Designing an antibody Fv against a mixed-charge surface of SoxA

The chemical problem at this site on SoxA, the L-cysteine S-thiosulfotransferase subunit from Chlorobaculum tepidum, was that lysines and arginines lay among glutamates, prolines and aromatic rings. Covering such a surface strips water from charges of both signs, and new interactions have to repay that cost. All structures and binding effects here were computed, not measured.

Target: EVNYQALVDADVKAFQGFFRKEFPDVKLEDFGNGVYALDEDARKQWKEMEEFPPYELDVEAGKALFNKPFANGKSLASCFPNGGAVRGMYPYFDEKRKEVVTLEMAINECRVANGEKPYAWEKGDIARVSAYIASISRGQKVDVKVKSKAAYDAYMKGKKFFYAKRGQLNMSCSGCHMEYAGRHLRAEIISPALGHTTHFPVFRSKWGEIGTLHRRYAGCSNNIGAKPFAPQSEEYRDLEFFQTVMSNGLKYNGPASRK

Starting Fv: VH: QLQLQESGPGLVKPSETLSLTCTVSGGSISDEWYYWGWIRQPPGKGLEWIGRIWYEGYTRYNPSLKSRVTISVDTSKNQFSLKLSSVTAADTAVYYCARTPYVQSGFFDYWGQGTLVTVSS VL: SYVLTQPPSVSVAPGQTARITCGGNDIGSRSVHWYQQPPGQAPVVVVYHQDNRPSGIPERFSGSNSGNTATLTISRVEAGDEAVYYCQVWDSSSKHYVFGGGTKLTVL

In silico complex, binder last:
């Protein structure tokens, strides 16, 4: 009776329409490049950096980790189809577990199911493996489905989180990344929310290392004086799910470098 | 093989603090993939979840007990603990520690043997 | 807060099928787990995520849920199945684990 996908598709159209109206000279597909789609000087510097990107060694290490044998003789490659070109499969709503599954969750689930110690969630080897998977998945279409009431409930929790004001600054994801998108905050340009999840994991110069989307969420929470949720918490997985649905029709383009 | 064992006083006076420790062996409490929790069962009654902790210190508590509950972890001893303040006779129960996967809709896959705590003057 | 309702007892003859129900609003959209607790022992999960069995649990244990009812089905019941059975969900609106009140299975 209820067509949950149609309700979500209407939200996607409205969300993307906001950014097309606000940034009429930016191609829809370029929103995955964040501020590099908005600022000519930043784009020029970014293109020079991409000739030897800072994440290149992380991708190489991720490939080695992806193929490294477990004690039982299997590897991460045993858990993922298409040789690991699977970034476009995540996140998804698991109808059996009634929860959103992220790429990072699937990586650690594979390890635990095979008797291996899981990786730490926010950085290090999980980000390196994620970077490898992203690098071989570039160009896969963002096409996240929301087909059940339970999936729609998770989507709505992510949507409510995105628009809810929090912390000492009484600020929301939408306040910064929709209302103030394209404006300067100190020496930085605030990136539009559209396309945020397509390019993770990222090597940030501020971190000096590659890191995950949920590490970035925790950092943004701290910046507005809000206590971060745990990595891969229900709150952050539902937020990733909502944000990625809003980017349906774009292409995955991770890993990336950012400031 | 993973084992969980509760320890602590079996008798606590009213208005005082119930304090229990769960020792984990055959596995690490610092595991990214698991929460560590407490569940109780009054004699002859059903199960009531108290709370859970992830080893980095992130907790969730049953709303009905939240004002009186603290769960903490000591990774150096591979232990986690429960403190329940201002106890009454209604807090008399068998207390179990248990593990659940780091997922939203988790289930408790390993349980301790349980320890009876009686609240009596 | 979210409530799970179970009958207090169910009696079945050996070899017959026991059906233990767990009522909850829209439980068909929730992930449901079932525990067996023999007298004097800690609970043991027998069914998780509605219809999966842990290693070592016989296939005669099965589960389902739709609408407002989840059901644990035990076929070919044996005397050793006498226990109290609990259903359990995670309630994401109140952020806690909810157990049903338990159903004592008696094999007559």
């Amino acid at each position: 009776e209820v067509n949950y996908q149609a309700l979500v598709d209407a939200d996607v159209k409205a969300f993307q329409g906001f950014f097309r109206k606000e940034f009429p000279d930016v191609k829809l597909e370029d929103f995955g490049n964040g501020v590099y789609a908005l600022d000519e000087d930043a784009r020029k510097q970014w293109k020079e950096m991409e000739e030897f990107p800072p994440y290149e060694l992380d991708v190489e290490a991720g490939k080695a980790l992806f193929n490294k044998p477990f004690a039982n003789g299997k590897s991460l490659a045993s858990c993922f189809p298409n040789g690991g070109a699977v970034r476009g499969m995540y996140p998804y709503f698991d109808e059996k577990r009634k929860e959103v599954v992220t790429l990072e969750m699937a990586i650690n689930e594979c390890r635990v199911a095979n008797g291996e110690k899981p990786y730490a969630w926010e950085k290090g080897d999980i980000a390196r493996v994620s970077a490898y998977i992203a690098s071989i998945s570039r160009g896969q279409k963002v096409d996240v489905k929301v087909k059940s009431k339970a999936a729609y409930d998770a989507y709505m929790k992510g949507k409510k989180f995105f628009y809810a004001k929090r912390g000492q600054l009484n600020m929301s994801c939408s306040g910064c990344h929709m209302e103030y998108a394209g404006r300067h905050l100190r020496a930085e340009i605030i990136s539009p929310a559209l396309g945020h999840t397509t390019h993770f994991p990222v090597f940030r110069s501020k971190w000096g290392e590659i890191g995950t989307l949920h590490r970035r969420y925790a950092g943004c929470s701290n910046n507005i004086g809000a206590k971060p949720f745990a990595p891969q918490s229900e709150e952050y997985r539902d937020l990733e799910f909502f944000q990625t649905v809003m980017s349906n029709g774009l292409k995955y383009n991770g890993p990336a470098s950012r400031k | 093989q993973l084992q969980l064992q509760e320890s602590g006083p079996g008798l606590v006076k009213p208005s005082e603090t119930l304090s229990l420790t769960c020792t984990v062996s055959g596995g690490s409490i610092s595991d990214e993939w698991y929460y560590w929790g407490w569940i109780r069962q009054p004699p002859g009654k059903g199960l009531e979840w108290i709370g859970r902790i992830w080893y980095e210190g992130y907790t969730r508590y049953n709303p009905s007990l939240k004002s009186r509950v603290t769960i903490s972890v000591d990774t150096s001893k591979n232990q986690f603990s429960l403190k329940l303040s201002s106890v009454t006779a209604a807090d008399t129960a068998v207390y179990y520690c248990a593990r659940t996967p780091y997922v939203q809709s988790g289930f408790f896959d390993y349980w301790g043997q349980g320890t009876l705590v009686t609240v009596s003057s | 807060s979210y409530v799970l309702t179970q009958p207090p007892s169910v009696s079945v003859a050996p070899g017959q099928t026991a059906r233990i129900t767990c009522g909850g609003n829209d439980i068909g959209s929730r992930s449901v787990h079932w525990y067996q607790q023999p007298p004097g022992q800690a609970p043991v999960v027998v069914v998780y995520h509605q219809d999966n069995r842990p290693s070592g649990i016989p296939e005669r244990f099965s589960g389902s849920n739709s609408g407002n009812t989840a059901t644990l089905t035990i076929s070919r019941v044996e005397a050793g199945d006498e226990a109290v059975y609990y259903c359990q969900v995670w309630d994401s609106s109140s952020k806690h684990y909810v157990f049903g009140g338990g159903t004592k299975l008696t094999v007559l």

Numbering ran sequentially along each chain, without an antibody scheme. Each variant was made from the best design so far, the incumbent.

1. Alanine went in place of light-chain His49, which rested against target Arg97 from CDR-L2. Predicted affinity stood far below the incumbent's. The variant could not be placed reliably on SoxA, so its contacts were unknown. A methyl group probably could not replace the surface that the histidine ring offered the arginine.

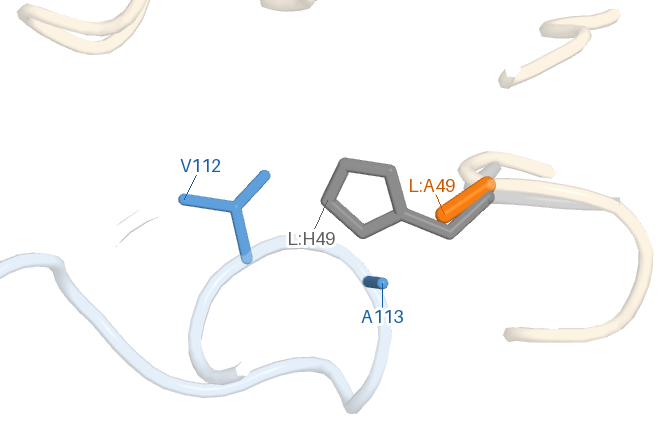
Alanine in place of light-chain His49, with the old binder overlaid on the new pose: old side chain gray, new one orange, and target Val112 and Ala113 blue. Dashes in these pictures mark polar contacts in a single prediction; only those that persist from model to model count as bonds in the text.

2. Lysine went in place of light-chain Gln50, which hydrogen-bonded to the backbone of target Lys96. The swap was predicted to leave a much weaker binder. No trustworthy complex emerged, but a positive charge next to target Lys96 and Arg97 would plausibly have been repelled.

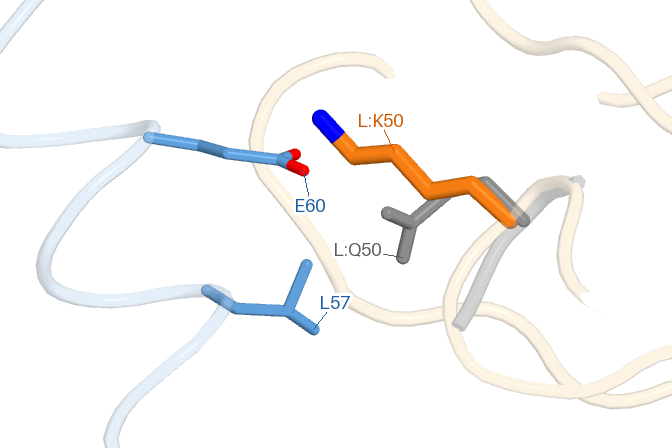
Lysine in place of light-chain Gln50, with the old binder overlaid on the new pose and target Leu57 and Glu60 drawn.

3. Aspartate went in place of light-chain Lys95, the CDR-L3 residue that formed salt bridges with target Glu234 and Glu235. With this mutation, computed affinity fell steeply. The binding geometry was uncertain, though the charge reversal presumably turned attraction to those glutamates into repulsion.

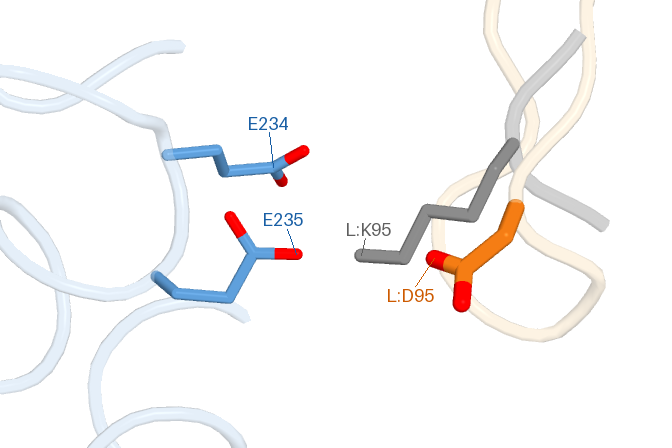
Aspartate in place of light-chain Lys95, with target Glu234 and Glu235.

4. In CDR-H3, tyrosine went in place of heavy-chain Val103 and asparagine in place of heavy-chain Gln104. The valine had grazed target Glu99, Met105 and Arg237; the glutamine had lain against Glu99 and Glu234, its backbone hydrogen-bonded to Glu99. Against the incumbent, the pair was predicted to be about equivalent, and it was not kept. The tyrosine contacted target Arg97, Glu99 and Met105, while the asparagine retained the backbone bond and hydrogen-bonded to Glu234. Light-chain Ser92 lost its hydrogen bond to target Lys157, so gains and losses may have cancelled.

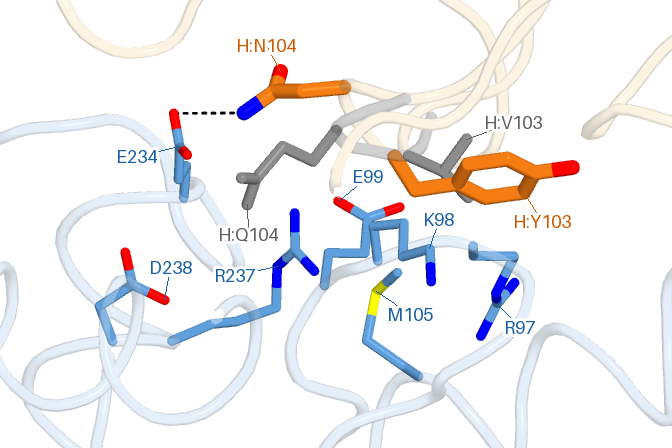
Tyrosine in place of heavy-chain Val103 and asparagine in place of Gln104, with target residues including Arg97, Glu99, Met105 and Glu234.

5. Threonine went in place of heavy-chain Val103, and glutamine in place of light-chain Ser29 in CDR-L1. Both old residues made only glancing contact, the valine with target Glu99, Met105 and Arg237, the serine with Lys98, Lys149 and Ala150. Modelled affinity stood far above the incumbent's, and both mutations were carried forward. The threonine settled against target Glu99, and the glutamine lay along Lys149 and hydrogen-bonded to the backbone of Ala150. Firmer contact at two loose spots was the likely benefit, though neither mutation was tested alone.

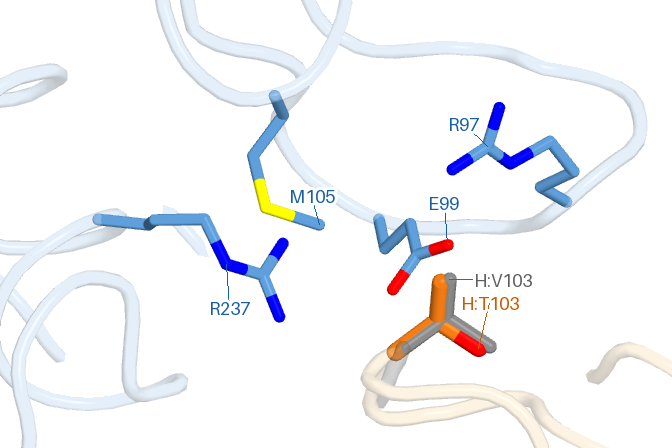
Threonine in place of heavy-chain Val103, with target Arg97, Glu99, Met105 and Arg237.

6. Alanine went in place of heavy-chain Tyr102 and arginine in place of heavy-chain Gln104. The tyrosine had pressed against target Trp121 and Gln232 and hydrogen-bonded to the backbone of Pro231. The glutamine, besides its earlier contacts, now bonded to the backbone of target Lys98. Swapping in the pair gave a far weaker predicted binder, with no dependable pose. Losing the ring, accommodating the long arginine, or both could have been responsible.

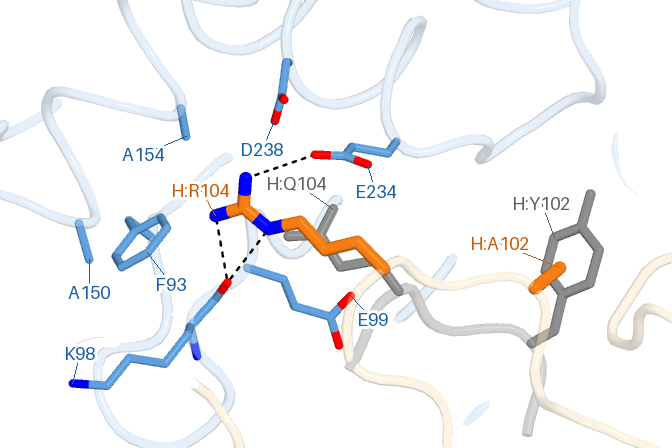
Alanine in place of heavy-chain Tyr102 and arginine in place of Gln104, with target residues including Lys98, Glu99 and Glu234.

7. Tryptophan went in place of both heavy-chain Gln104, which touched target Lys98, Glu99 and Glu234, and light-chain Asn52, which hydrogen-bonded to target Lys96 from CDR-L2. Through these mutations, expected affinity dropped sharply. The heavy-chain ring lay against target Glu99, Ser233, Glu234 and Arg237, and the light-chain ring against Lys96, but both old side-chain hydrogen bonds were gone. Light-chain Gln29 also lost its bond to target Ala150. Bulk seemed a poor substitute for polar pairing at one or both positions.

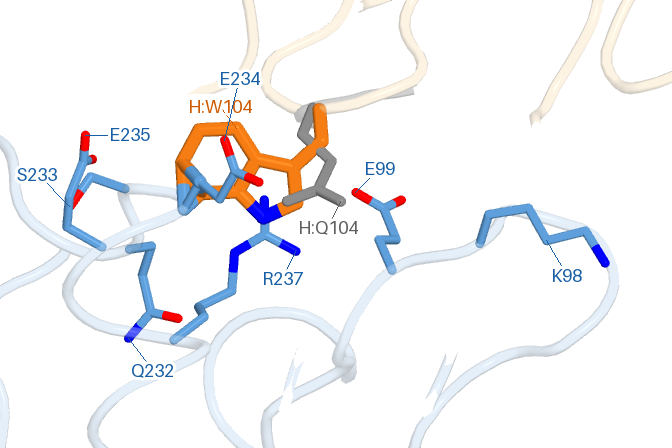
Tryptophan in place of heavy-chain Gln104, with target residues including Glu99, Ser233, Glu234 and Arg237.

8. Glutamine went in place of light-chain Asn52, the hydrogen-bond partner of target Lys96. Compared with the incumbent, predicted binding was weaker. The glutamine only brushed the lysine, suggesting that one extra methylene moved the amide out of bonding position.

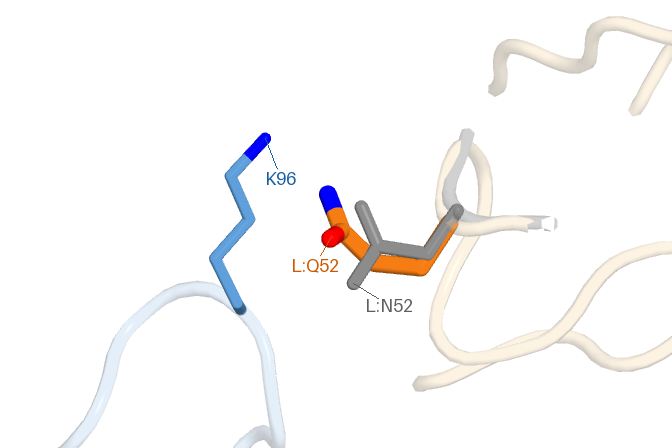
Glutamine in place of light-chain Asn52, with target Lys96.

9. Histidine went in place of heavy-chain Gln104, which sat against target Lys98, Glu99 and Glu234, and aspartate in place of light-chain Asn52, still bonded to target Lys96. Computed affinity stood above the incumbent's, and this variant took over. The histidine stayed against target Glu99 and Glu234 and hydrogen-bonded to Arg237, while the aspartate formed a salt bridge with Lys96. Adding a complementary charge at asparagine's length plausibly helped, but the histidine's share could not be separated.

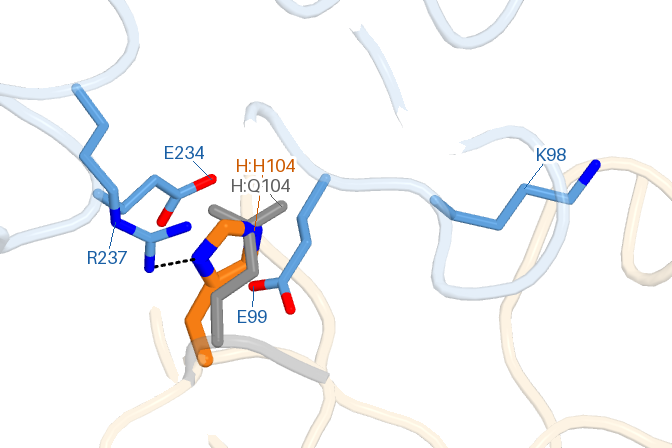
Histidine in place of heavy-chain Gln104, with target Lys98, Glu99, Glu234 and Arg237.

10. Lysine went in place of heavy-chain Ser105, which hydrogen-bonded to the backbone of target Arg97, and serine in place of light-chain Asp52, the salt-bridge partner of target Lys96. These swaps were predicted to leave a much weaker binder. The new lysine lay against target Lys98 and Glu99 and bonded to the Lys98 backbone, while the serine made just a hydrogen bond to Lys96. Both mutations made the Fv more positive beside a run of basic residues, a likely source of the penalty.

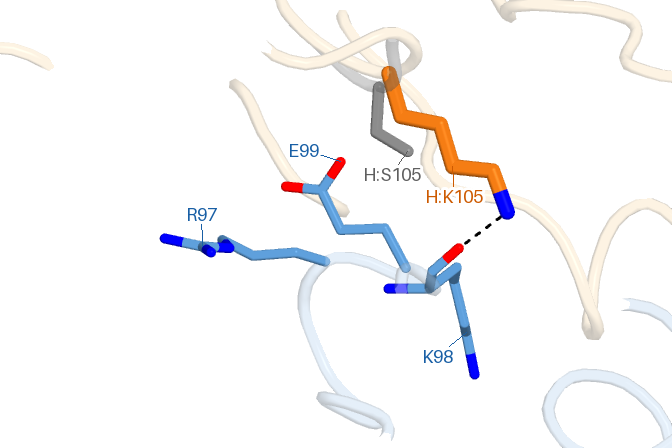
Lysine in place of heavy-chain Ser105, with target Arg97, Lys98 and Glu99.

11. Leucine went in place of heavy-chain Glu32 in CDR-H1, which contacted target Pro118, Ala120 and Trp121 and hydrogen-bonded to Trp121 through its own backbone. With this mutation, modelled affinity fell. Leucine kept the same neighbours but lost the backbone bond, and heavy-chain Trp33 lost contact with target Met105. The branched, nonpolar side chain may have shifted the loop.

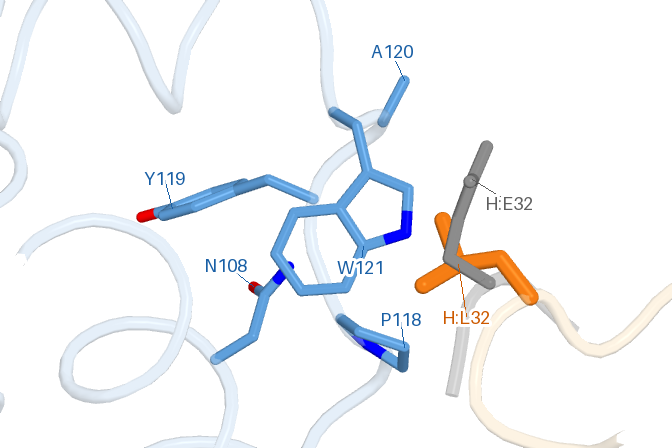
Leucine in place of heavy-chain Glu32, with target residues including Pro118, Ala120 and Trp121.

12. Glutamine went in place of light-chain Asp52, which paired with the charge of target Lys96. Against the incumbent, the prediction was far weaker binding. The glutamine scarcely met the lysine, and several heavy-chain contacts rearranged. This single mutation supported the idea that the position needed a short, preferably acidic side chain.

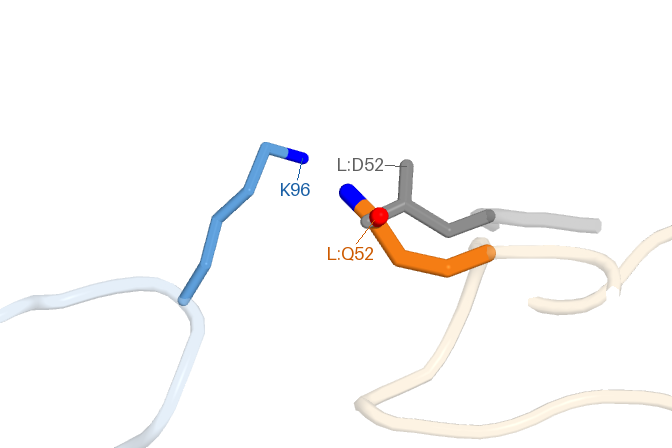
Glutamine in place of light-chain Asp52, with target Lys96.

13. Tyrosine went in place of heavy-chain Trp54, which leaned on target Trp121 and Pro231 from CDR-H2, and threonine in place of heavy-chain Ser105, bonded to the backbone of target Arg97. Predicted affinity stood slightly above the incumbent's, and both were kept. The tyrosine only skimmed target Trp121, but the threonine preserved the Arg97 bond and added one to Glu99. Heavy-chain Glu32 also gained a salt bridge with target Lys117. The new contacts may have narrowly outweighed the lost packing, with neither mutation isolated.

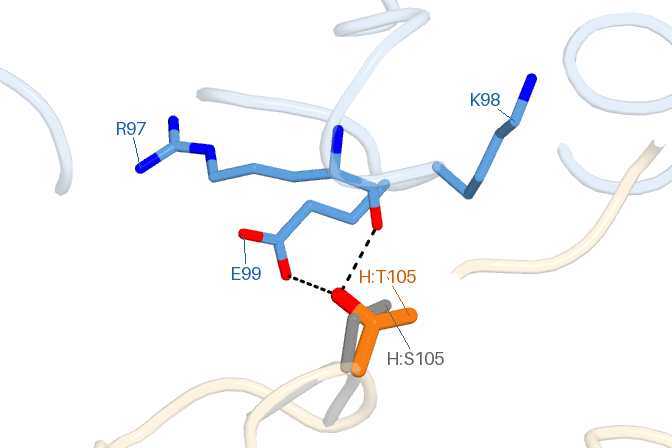
Threonine in place of heavy-chain Ser105, with target Arg97, Lys98 and Glu99.

14. Aspartate went in place of light-chain Gln29, which lay along target Lys149 and hydrogen-bonded to the backbone of Ala150. The swap left a weaker predicted binder. Aspartate formed a salt bridge with target Lys149 but lost the backbone bond. Light-chain Asp26 already paired with that lysine, so another acid probably offered less than glutamine's reach and hydrogen-bond donor.

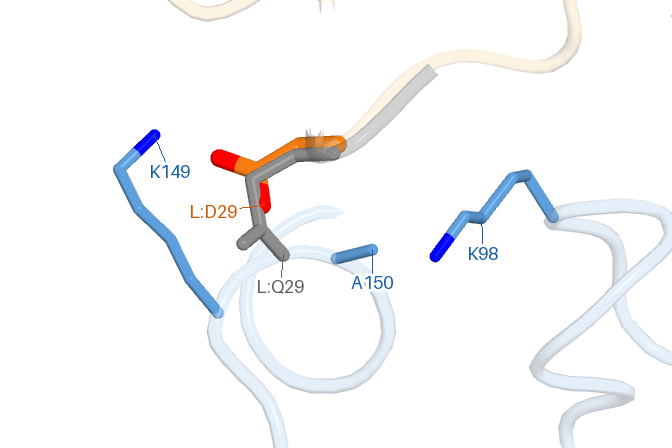
Aspartate in place of light-chain Gln29, with target Lys98, Lys149 and Ala150.

The best design was variant 13, predicted to bind far better than the start, with a confidently modelled interface. It carried heavy-chain Tyr54, Thr103, His104 and Thr105, and light-chain Gln29 and Asp52.

Final Fv: VH: QLQLQESGPGLVKPSETLSLTCTVSGGSISDEWYYWGWIRQPPGKGLEWIGRIYYEGYTRYNPSLKSRVTISVDTSKNQFSLKLSSVTAADTAVYYCARTPYTHTGFFDYWGQGTLVTVSS VL: SYVLTQPPSVSVAPGQTARITCGGNDIGQRSVHWYQQPPGQAPVVVVYHQDDRPSGIPERFSGSNSGNTATLTISRVEAGDEAVYYCQVWDSSSKHYVFGGGTKLTVL

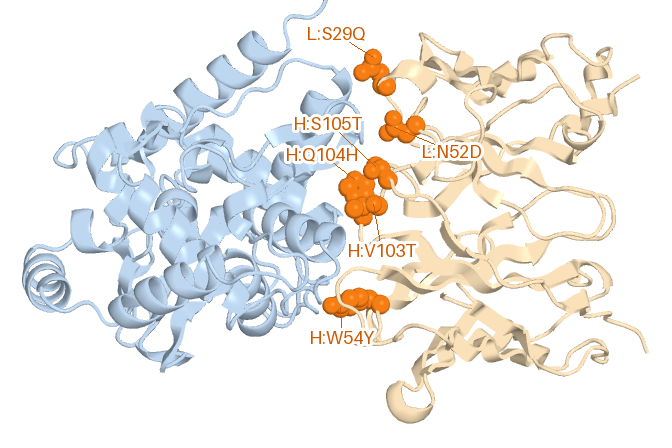
The whole final complex, with SoxA pale blue, the Fv pale orange, and side chains that differ from the start as orange spheres.

On the light chain, the predictions favored matching charge locally: a short acid at position 52 for target Lys96, and lysine at 95 for target Glu234 and Glu235. They also favored histidine at 49 against target Arg97, and neutral glutamines at 29 and 50 that bonded to the target's backbone.

On the heavy chain, they favored glutamate at 32, which joined Trp33 and Tyr102 around target Trp121. Modestly sized polar residues at 103 to 105 served target Arg97, Glu99, Glu234 and Arg237, although all the CDR-H3 evidence came from paired mutations. Heavy-chain Trp33, Tyr58 and Arg60 made contacts but were never varied.

The changes to avoid, by these predictions, were added positive charge beside target Lys96 to Lys98, an acid facing target Glu234 and Glu235, trimming contacting rings to alanine, and trading well-placed hydrogen bonds for bulk.